Side-chain preferences of a minibinder against a DUF86 domain-containing protein

An asparagine near the end of a helix, offering both its side chain and its backbone for hydrogen bonding, marked the site studied here. The target was a DUF86 domain-containing protein from the Bacteroidota/Chlorobiota group, and its partner was a helical minibinder of 73 residues. All complexes were modeled, and the binding outcomes were predicted from them rather than measured.

Target sequence: MTLKKRNYRIYLEDIHLSMTRIVEYVGDISFDGFKQNHLIIDAVVRNFEIIGEASKNIPEQIKEKYPEIPWKKMYSLRNLMSHEYFGVDYEMIWEIITSDLPQNIKDMSKILKAE

Starting binder: NIIIKILKAIISFLQKILKVLMRLLYILDKIDEKNPGMSKELDKMIDKVNEQIDKYQKELKEAQKELKEEEAQ

Co-folded model of the target and the binder:
Amino acid sequence: MTLKKRNYRIYLEDIHLSMTRIVEYVGDISFDGFKQNHLIIDAVVRNFEIIGEASKNIPEQIKEKYPEIPWKKMYSLRNLMSHEYFGVDYEMIWEIITSDLPQNIKDMSKILKAE
Amino acid sequence: NIIIKILKAIISFLQKILKVLMRLLYILDKIDEKNPGMSKELDKMIDKVNEQIDKYQKELKEAQKELKEEEAQ
Repeated sequence: MTLKKRNYRIYLEDIHLSMTRIVEYVGDISFDGFKQNHLIIDAVVRNFEIIGEASKNIPEQIKEKYPEIPWKKMYSLRNLMSHEYFGVDYEMIWEIITSDLPQNIKDMSKILKAE
Repeated sequence: NIIIKILKAIISFLQKILKVLMRLLYILDKIDEKNPGMSKELDKMIDKVNEQIDKYQKELKEAQKELKEEEAQ
């Protein structure tokens, strides 16, 4: 049975766009450059928050269909980043951006074509 | 405001726990598929910590709103 019309597609698009923006903002800077650029850090944190919040709105049936996307991890990241007064874990964020996000973007692109 | 400070401390503590749990899950993903029971337990702990963070974030937001209203008077 097909899910009732695509109101969740907007959230999939938000996730993909925000992931793409993070990679674009970071560009070719070094980790040291990243840590010292508060404008980029704030933009990256904001976009991770958008990703995590949007993931709440994805139906469980869709999350089960596409297990290659780390839905729970994205929501956990949002909760980890929701308080600027605790300091940003630069090393963890950098690792996710450089090691995980490029493949996540490719996976989201395929999902958007299929849905 | 003492209530806001307490709520921020609780959220900070929960976030530190969440960070450790997420790093442990990352390590398990790298090692082997032979630890599904441990990964399942970590997932349960992460769910509970996320629930508590959501709860206290809501209380903090309400307390901050009340403080701003009192200061505007």

Binder helix 1 initially ran from the target loop around Y85, across S76 and L80, to M92 and E95. Helix 2 faced target K72, Y75 and the asparagine, N79. Each variant was built on the best design so far, termed the parent sequence. All residues cited from 72 upward belong to the target, and the rest to the binder.

1. The K19R/N50Q/D54F variant was classified as strongly affinity-reducing in the prediction. In the parent sequence, K19 lay against target D89, N50 hydrogen-bonded to S76 and N79, and D54 to Y75. Longer or bulkier side chains may have disturbed this polar network, but the variant could not be placed reliably and was discarded.

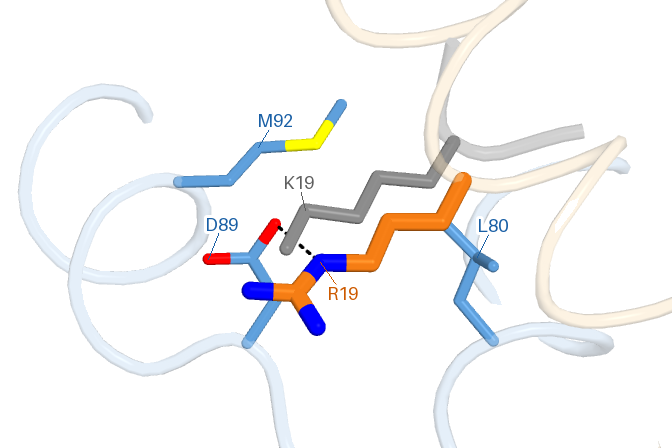
Binder mutation K19R, with the old side chain in gray, the new one in orange and target L80, D89 and M92 in blue. In every panel, a dashed line is a polar contact in that particular model; the text counts only contacts that most of the models share.

2. For L18M/D54H, binding was expected to be weaker than that of the parent sequence. L18 had rested on target S76 and L80, and D54 on Y75. Methionine is more flexible than leucine and might have fitted less snugly, although no dependable complex emerged to test that idea.

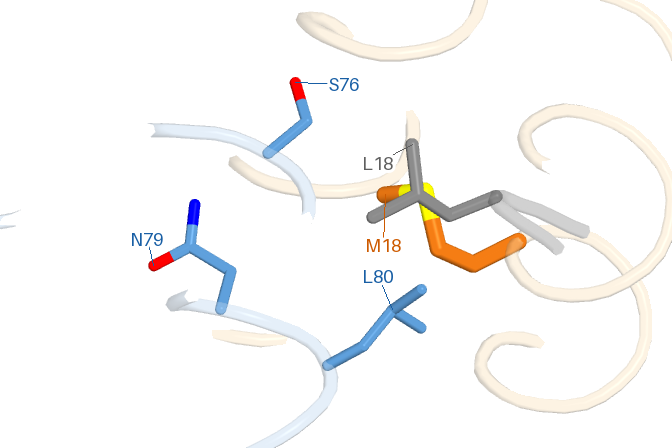
L18M beside target S76, N79 and L80.

3. For M22R/R23E/Y26N, predicted binding deteriorated. These helix 1 mutations put a charge where M22 had packed against target S76 and L77, reversed the charge that paired with D89, and removed the tyrosine bonded to E95. Any of them could have been costly, and the binder's position was left uncertain.

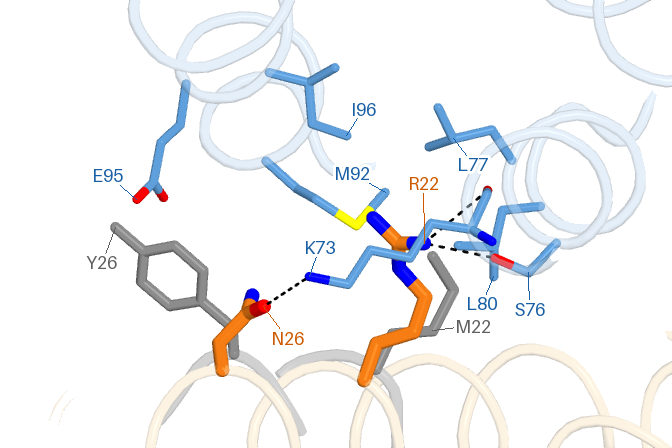
M22R and Y26N with target S76, L77, M92 and E95.

4. In this binder, R23N/Y26N/D54I did not appreciably alter predicted binding, and the parent sequence was retained. N23 lost the salt bridge to target D89, N26 made no lasting contact, and I54 packed against Y75 without the former hydrogen bond. Either these polar contacts contributed little, or the isoleucine compensated for them.

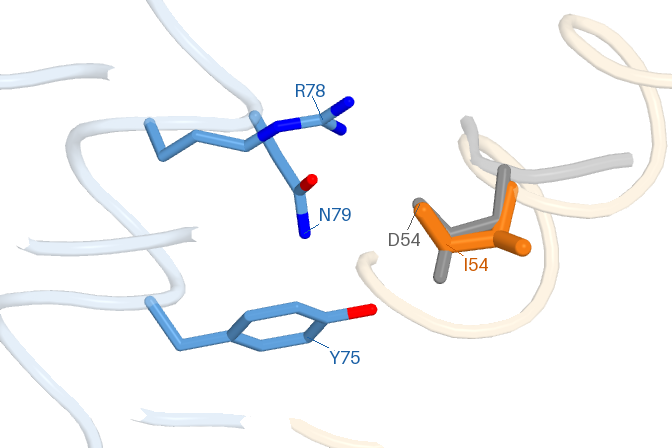
D54I near target Y75, R78 and N79.

5. With S12D/L18A/D54N in place, the binder was predicted to underperform the parent sequence by a wide margin, and its placement was unresolved. S12 had made no regular contact, and D54 had been replaced without net harm in variant 4. Suspicion therefore fell on A18, probably too small to cover target S76 and L80, though it was not tested alone.

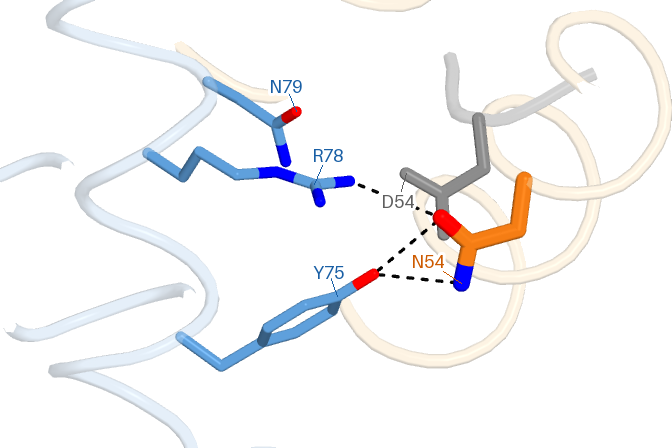
D54N with target Y75, R78 and N79.

6. The I17K/Y26M/D43E variant was computed to be affinity-enhancing and became the parent sequence. M26 gave up the tyrosine's hydrogen bond but packed against target M92 as well as E95, while binder M22 shifted from L77 toward K73. Neither K17 nor E43 steadily touched the target. A pliable nonpolar side chain beside M92 was thus a plausible, unproven source of the gain.

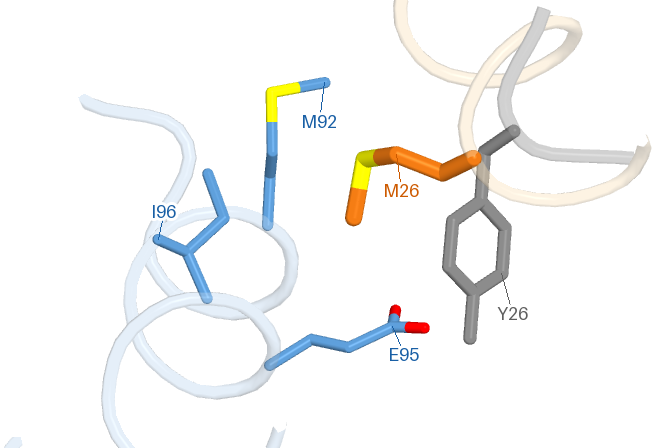
Y26M next to target M92, E95 and I96.

7. For K16R/K19Q, binding was expected to be stronger than that of the parent sequence, and both mutations were carried forward. Q19 exchanged the salt bridge to target D89 for a hydrogen bond and added packing against F86, which R16 only grazed. Binder Q15 also reached Y85, and M22 returned to L77. A neutral amide may have suited this partly aromatic, partly acidic loop.

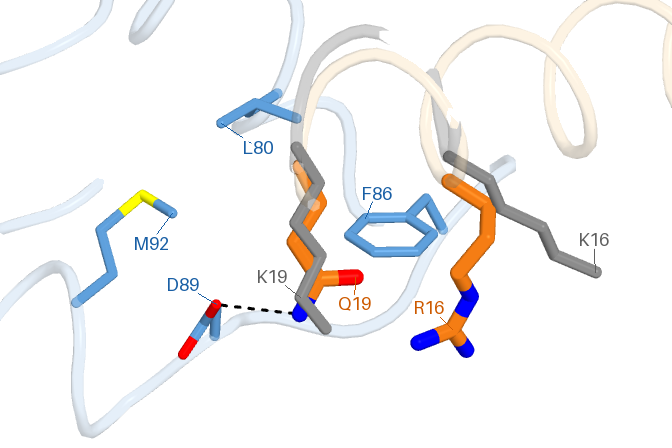
K19Q and K16R with target L80, F86, D89 and M92.

8. For Q15L/N50H, modeled binding declined. L15 lay against target N79, H83 and F86, but could not reproduce glutamine's hydrogen bonds to the backbone. On helix 2, H50 kept the bond to S76 and lost that to N79, and I53 also left N79. A looser hold on this asparagine offered a likely explanation.

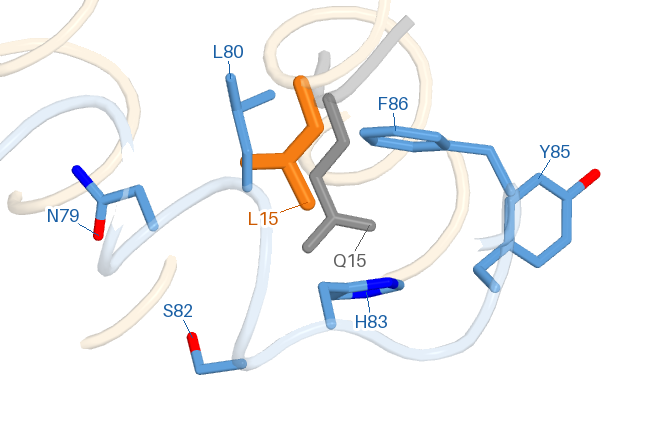
Q15L among target N79, H83, Y85 and F86.

9. Restoring two starting residues, Q19K/M26Y sharply reduced predicted binding. K19 left target F86 for L80 and the backbone of G87, while Y26 merely brushed E95 and its neighbors instead of packing against M92. The salt bridge from binder K8 to E84 also disappeared. This supported the value of Q19, M26 or both.

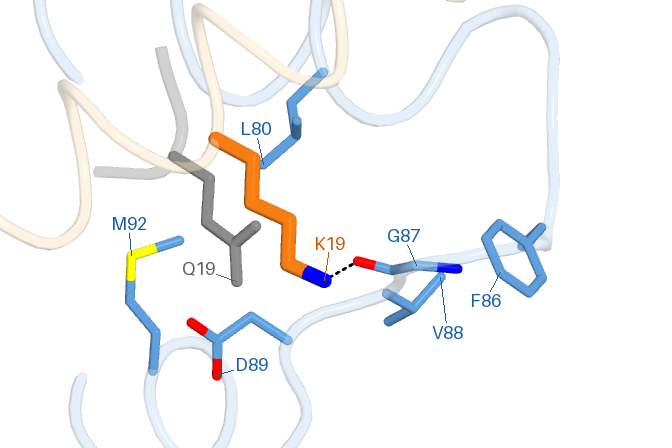
Q19K beside target L80, F86, G87 and D89.

10. With M26W/I46L in place, the binder fell far below the parent sequence in the prediction. M26 had fitted against target M92 and E95, whereas I46 on helix 2 had scarcely reached S76. The rigid indole may have been too large, but no trustworthy arrangement was obtained to confirm this.

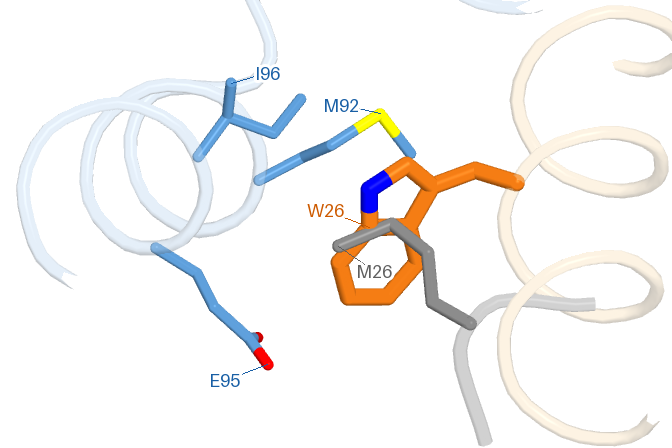
M26W, laid onto the earlier design's pose, with target M92, E95 and I96.

11. The L18V/Q19I variant was predicted to be strongly affinity-reducing. The shorter V18 kept target S76 but lost L80, and I19 traded F86 and D89 for N79, L80 and M92. Binder Q15 lost its bond to the N79 backbone, and K8 its salt bridge. Both new residues are beta-branched, which may also have strained helix 1.

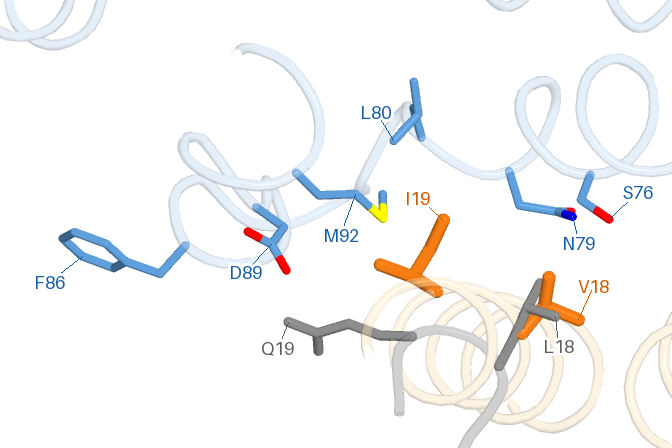
Q19I and L18V with target S76, L80, F86 and D89.

12. For Q19F/K30H, weaker binding than that of the parent sequence was expected. F19 covered target F86, D89 and M92 but could not hydrogen-bond to D89. H30 dropped the salt bridge to E95, and binder R23 switched from D89 to E95. The added nonpolar contact apparently did not repay these polar losses.

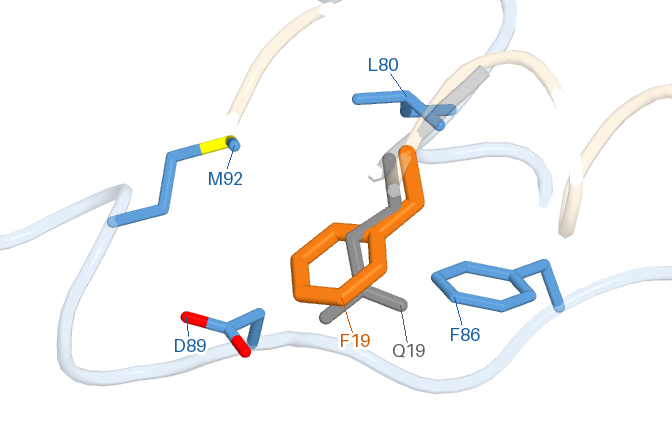
Q19F near target L80, F86, D89 and M92.

13. For M22L/Q57G, predicted binding improved, giving a new parent sequence. L22 retained only target S76 from methionine's broader footprint, and position 57 remained marginal, so the local contacts did not explain the gain. Elsewhere, binder I11 met H83 and Q15 bonded to the L80 backbone, although Q19 lost its bond to D89. The binder may have settled more favorably against the loop.

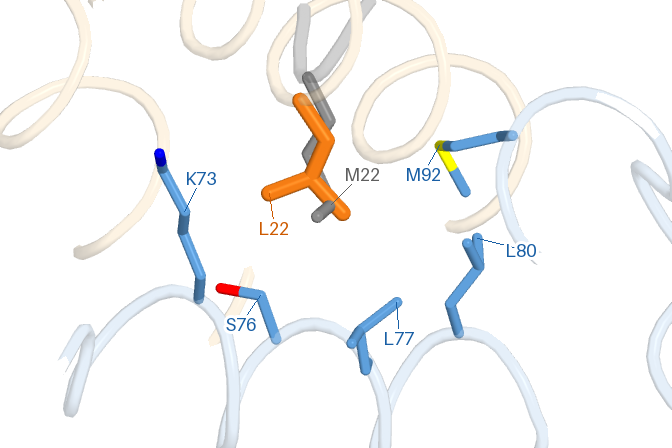
M22L among target K73, S76, L77, L80 and M92.

14. In this binder, L25P/E43Q greatly reduced computed binding and left no well-defined complex. L25 had made no persistent target contact, and E43 had only skimmed K72. Because proline lacks the backbone hydrogen that a helix needs, damage to helix 1 seemed likelier than the loss of a direct interaction.

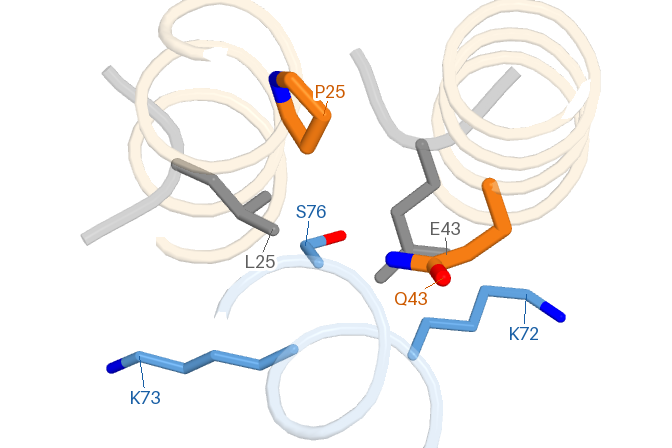
E43Q and L25P with target K72, K73 and S76.

15. With K8H/N50Q/G57L in place, the binder was predicted to underperform the parent sequence severely. H8 replaced the salt bridge to target E84 with a hydrogen bond to H83, against which L57 also packed. Q50 held Y75 and S76 but, like H50 earlier, lost N79. Asparagine thus appeared better sized to bridge S76 and N79, though its share of the outcome was unknown.

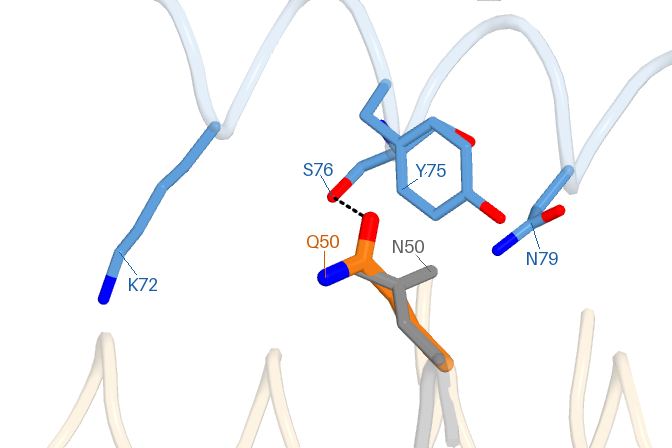
N50Q beside target K72, Y75, S76 and N79.

16. The prediction classified Q15M/K61L as affinity-reducing. Q15 had hydrogen-bonded to the backbone of target N79, L80 and S82, whereas M15 offered only packing against L80, H83 and F86. L61 lost a faint contact with H83, and binder K8 parted from E84. As with leucine, a nonpolar residue at 15 probably left backbone groups unsatisfied.

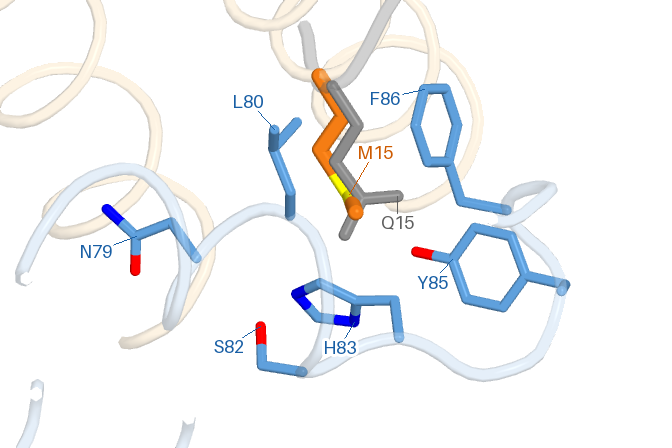
Q15M among target N79, L80, S82, H83 and F86.

17. For I11Q/L18A/D47Q, binding was expected to be far weaker than that of the parent sequence. The mutations made the contact with target H83 polar, truncated the leucine lying over S76, N79 and L80, and neutralized the partner of K72. The new contacts could not be established, but the result echoed the earlier variant containing A18.

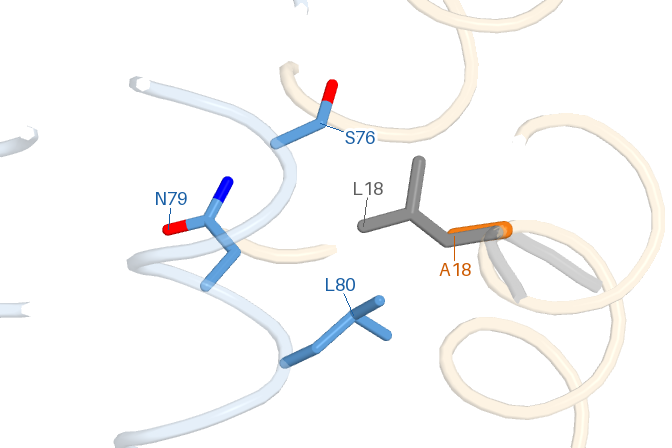
L18A with target S76, N79 and L80.

18. For Q15Y/Q19Y/M26H, predicted binding deteriorated steeply, and no credible binding mode was found. Q15 had bonded to the target backbone, Q19 to Y85, and M26 had covered M92, E95 and I96. Rigid rings along this face of helix 1 probably could not mimic the slimmer, flexible side chains.

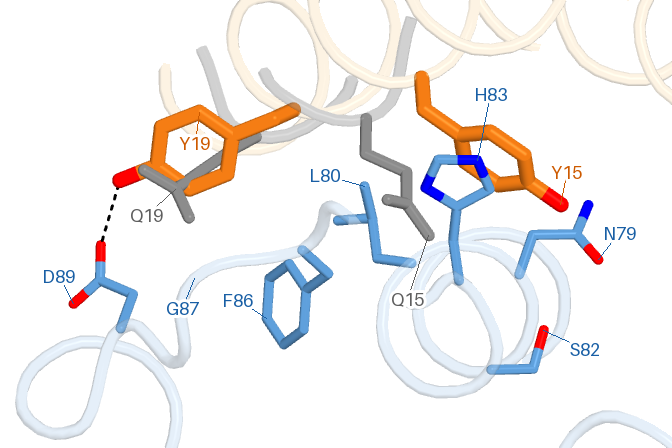
Q15Y and Q19Y near target N79, L80, H83, F86 and D89.

19. In this binder, S39I/I46M/L67D boosted predicted binding and was adopted. All three mutations lay on helix 2, where positions 39 and 67 stayed without stable target contacts and M46, like I46, only brushed S76. Binder L22, however, moved from S76 onto K73, L77 and M92. Any benefit was presumably indirect, since the mutated residues' own contacts did not account for it.

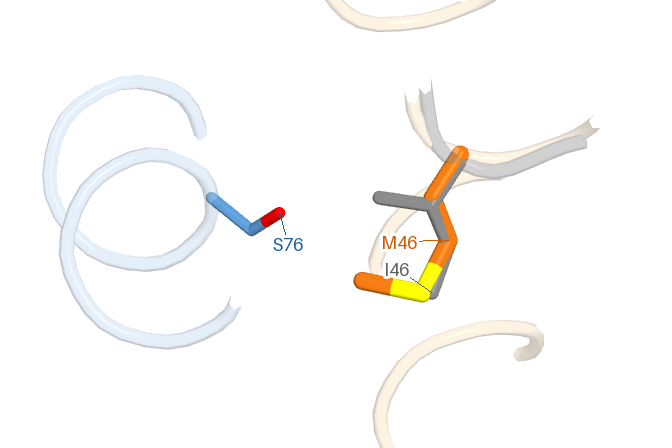
I46M beside target S76.

Variant 19 was the best design overall, with predicted binding far better than at the start. It combined I17K/Y26M/D43E, K16R/K19Q, M22L/Q57G and S39I/I46M/L67D.

Final binder: NIIIKILKAIISFLQRKLQVLLRLLMILDKIDEKNPGMIKELEKMMDKVNEQIDKYGKELKEAQKEDKEEEAQ

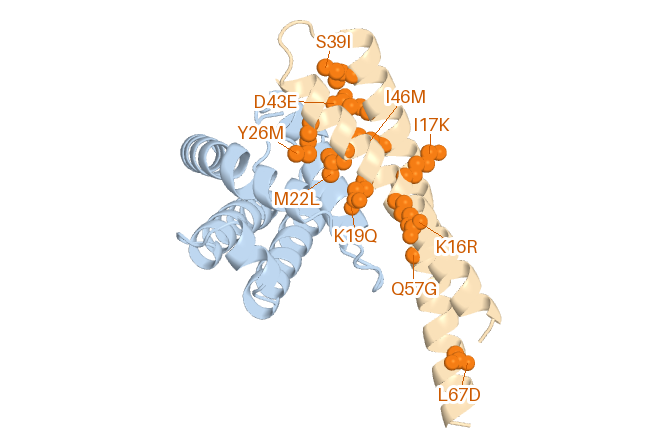
The whole final complex, with the target in pale blue, the binder in pale orange and side chains that differ from the start as orange spheres.

Taken together, the predictions favored amides around target N79: glutamine at binder position 15 for the backbone of N79, L80 and S82, and asparagine at 50 to bridge S76 and N79. Beside these they favored a nonpolar strip on helix 1, with I11 on target H83, L18 on S76 and L80, L22 on L77 and M92, and a flexible M26 on M92, E95 and I96. Glutamine was preferred at 19, next to D89. Complementary charges lined the rim, where binder K8 paired with target E84, R23 with D89 and E95, K30 with E95, D47 with K72, and D54 with R78, although positions 23 and 54 tolerated replacement in one early variant.

The predictions disfavored nonpolar or aromatic residues at 15 and 19, a positive charge at 19, smaller residues at 18, larger ones at 50, rings in place of M26, and proline within helix 1. Because every variant combined mutations, these preferences remained inferences from modeled combinations rather than effects established for single residues.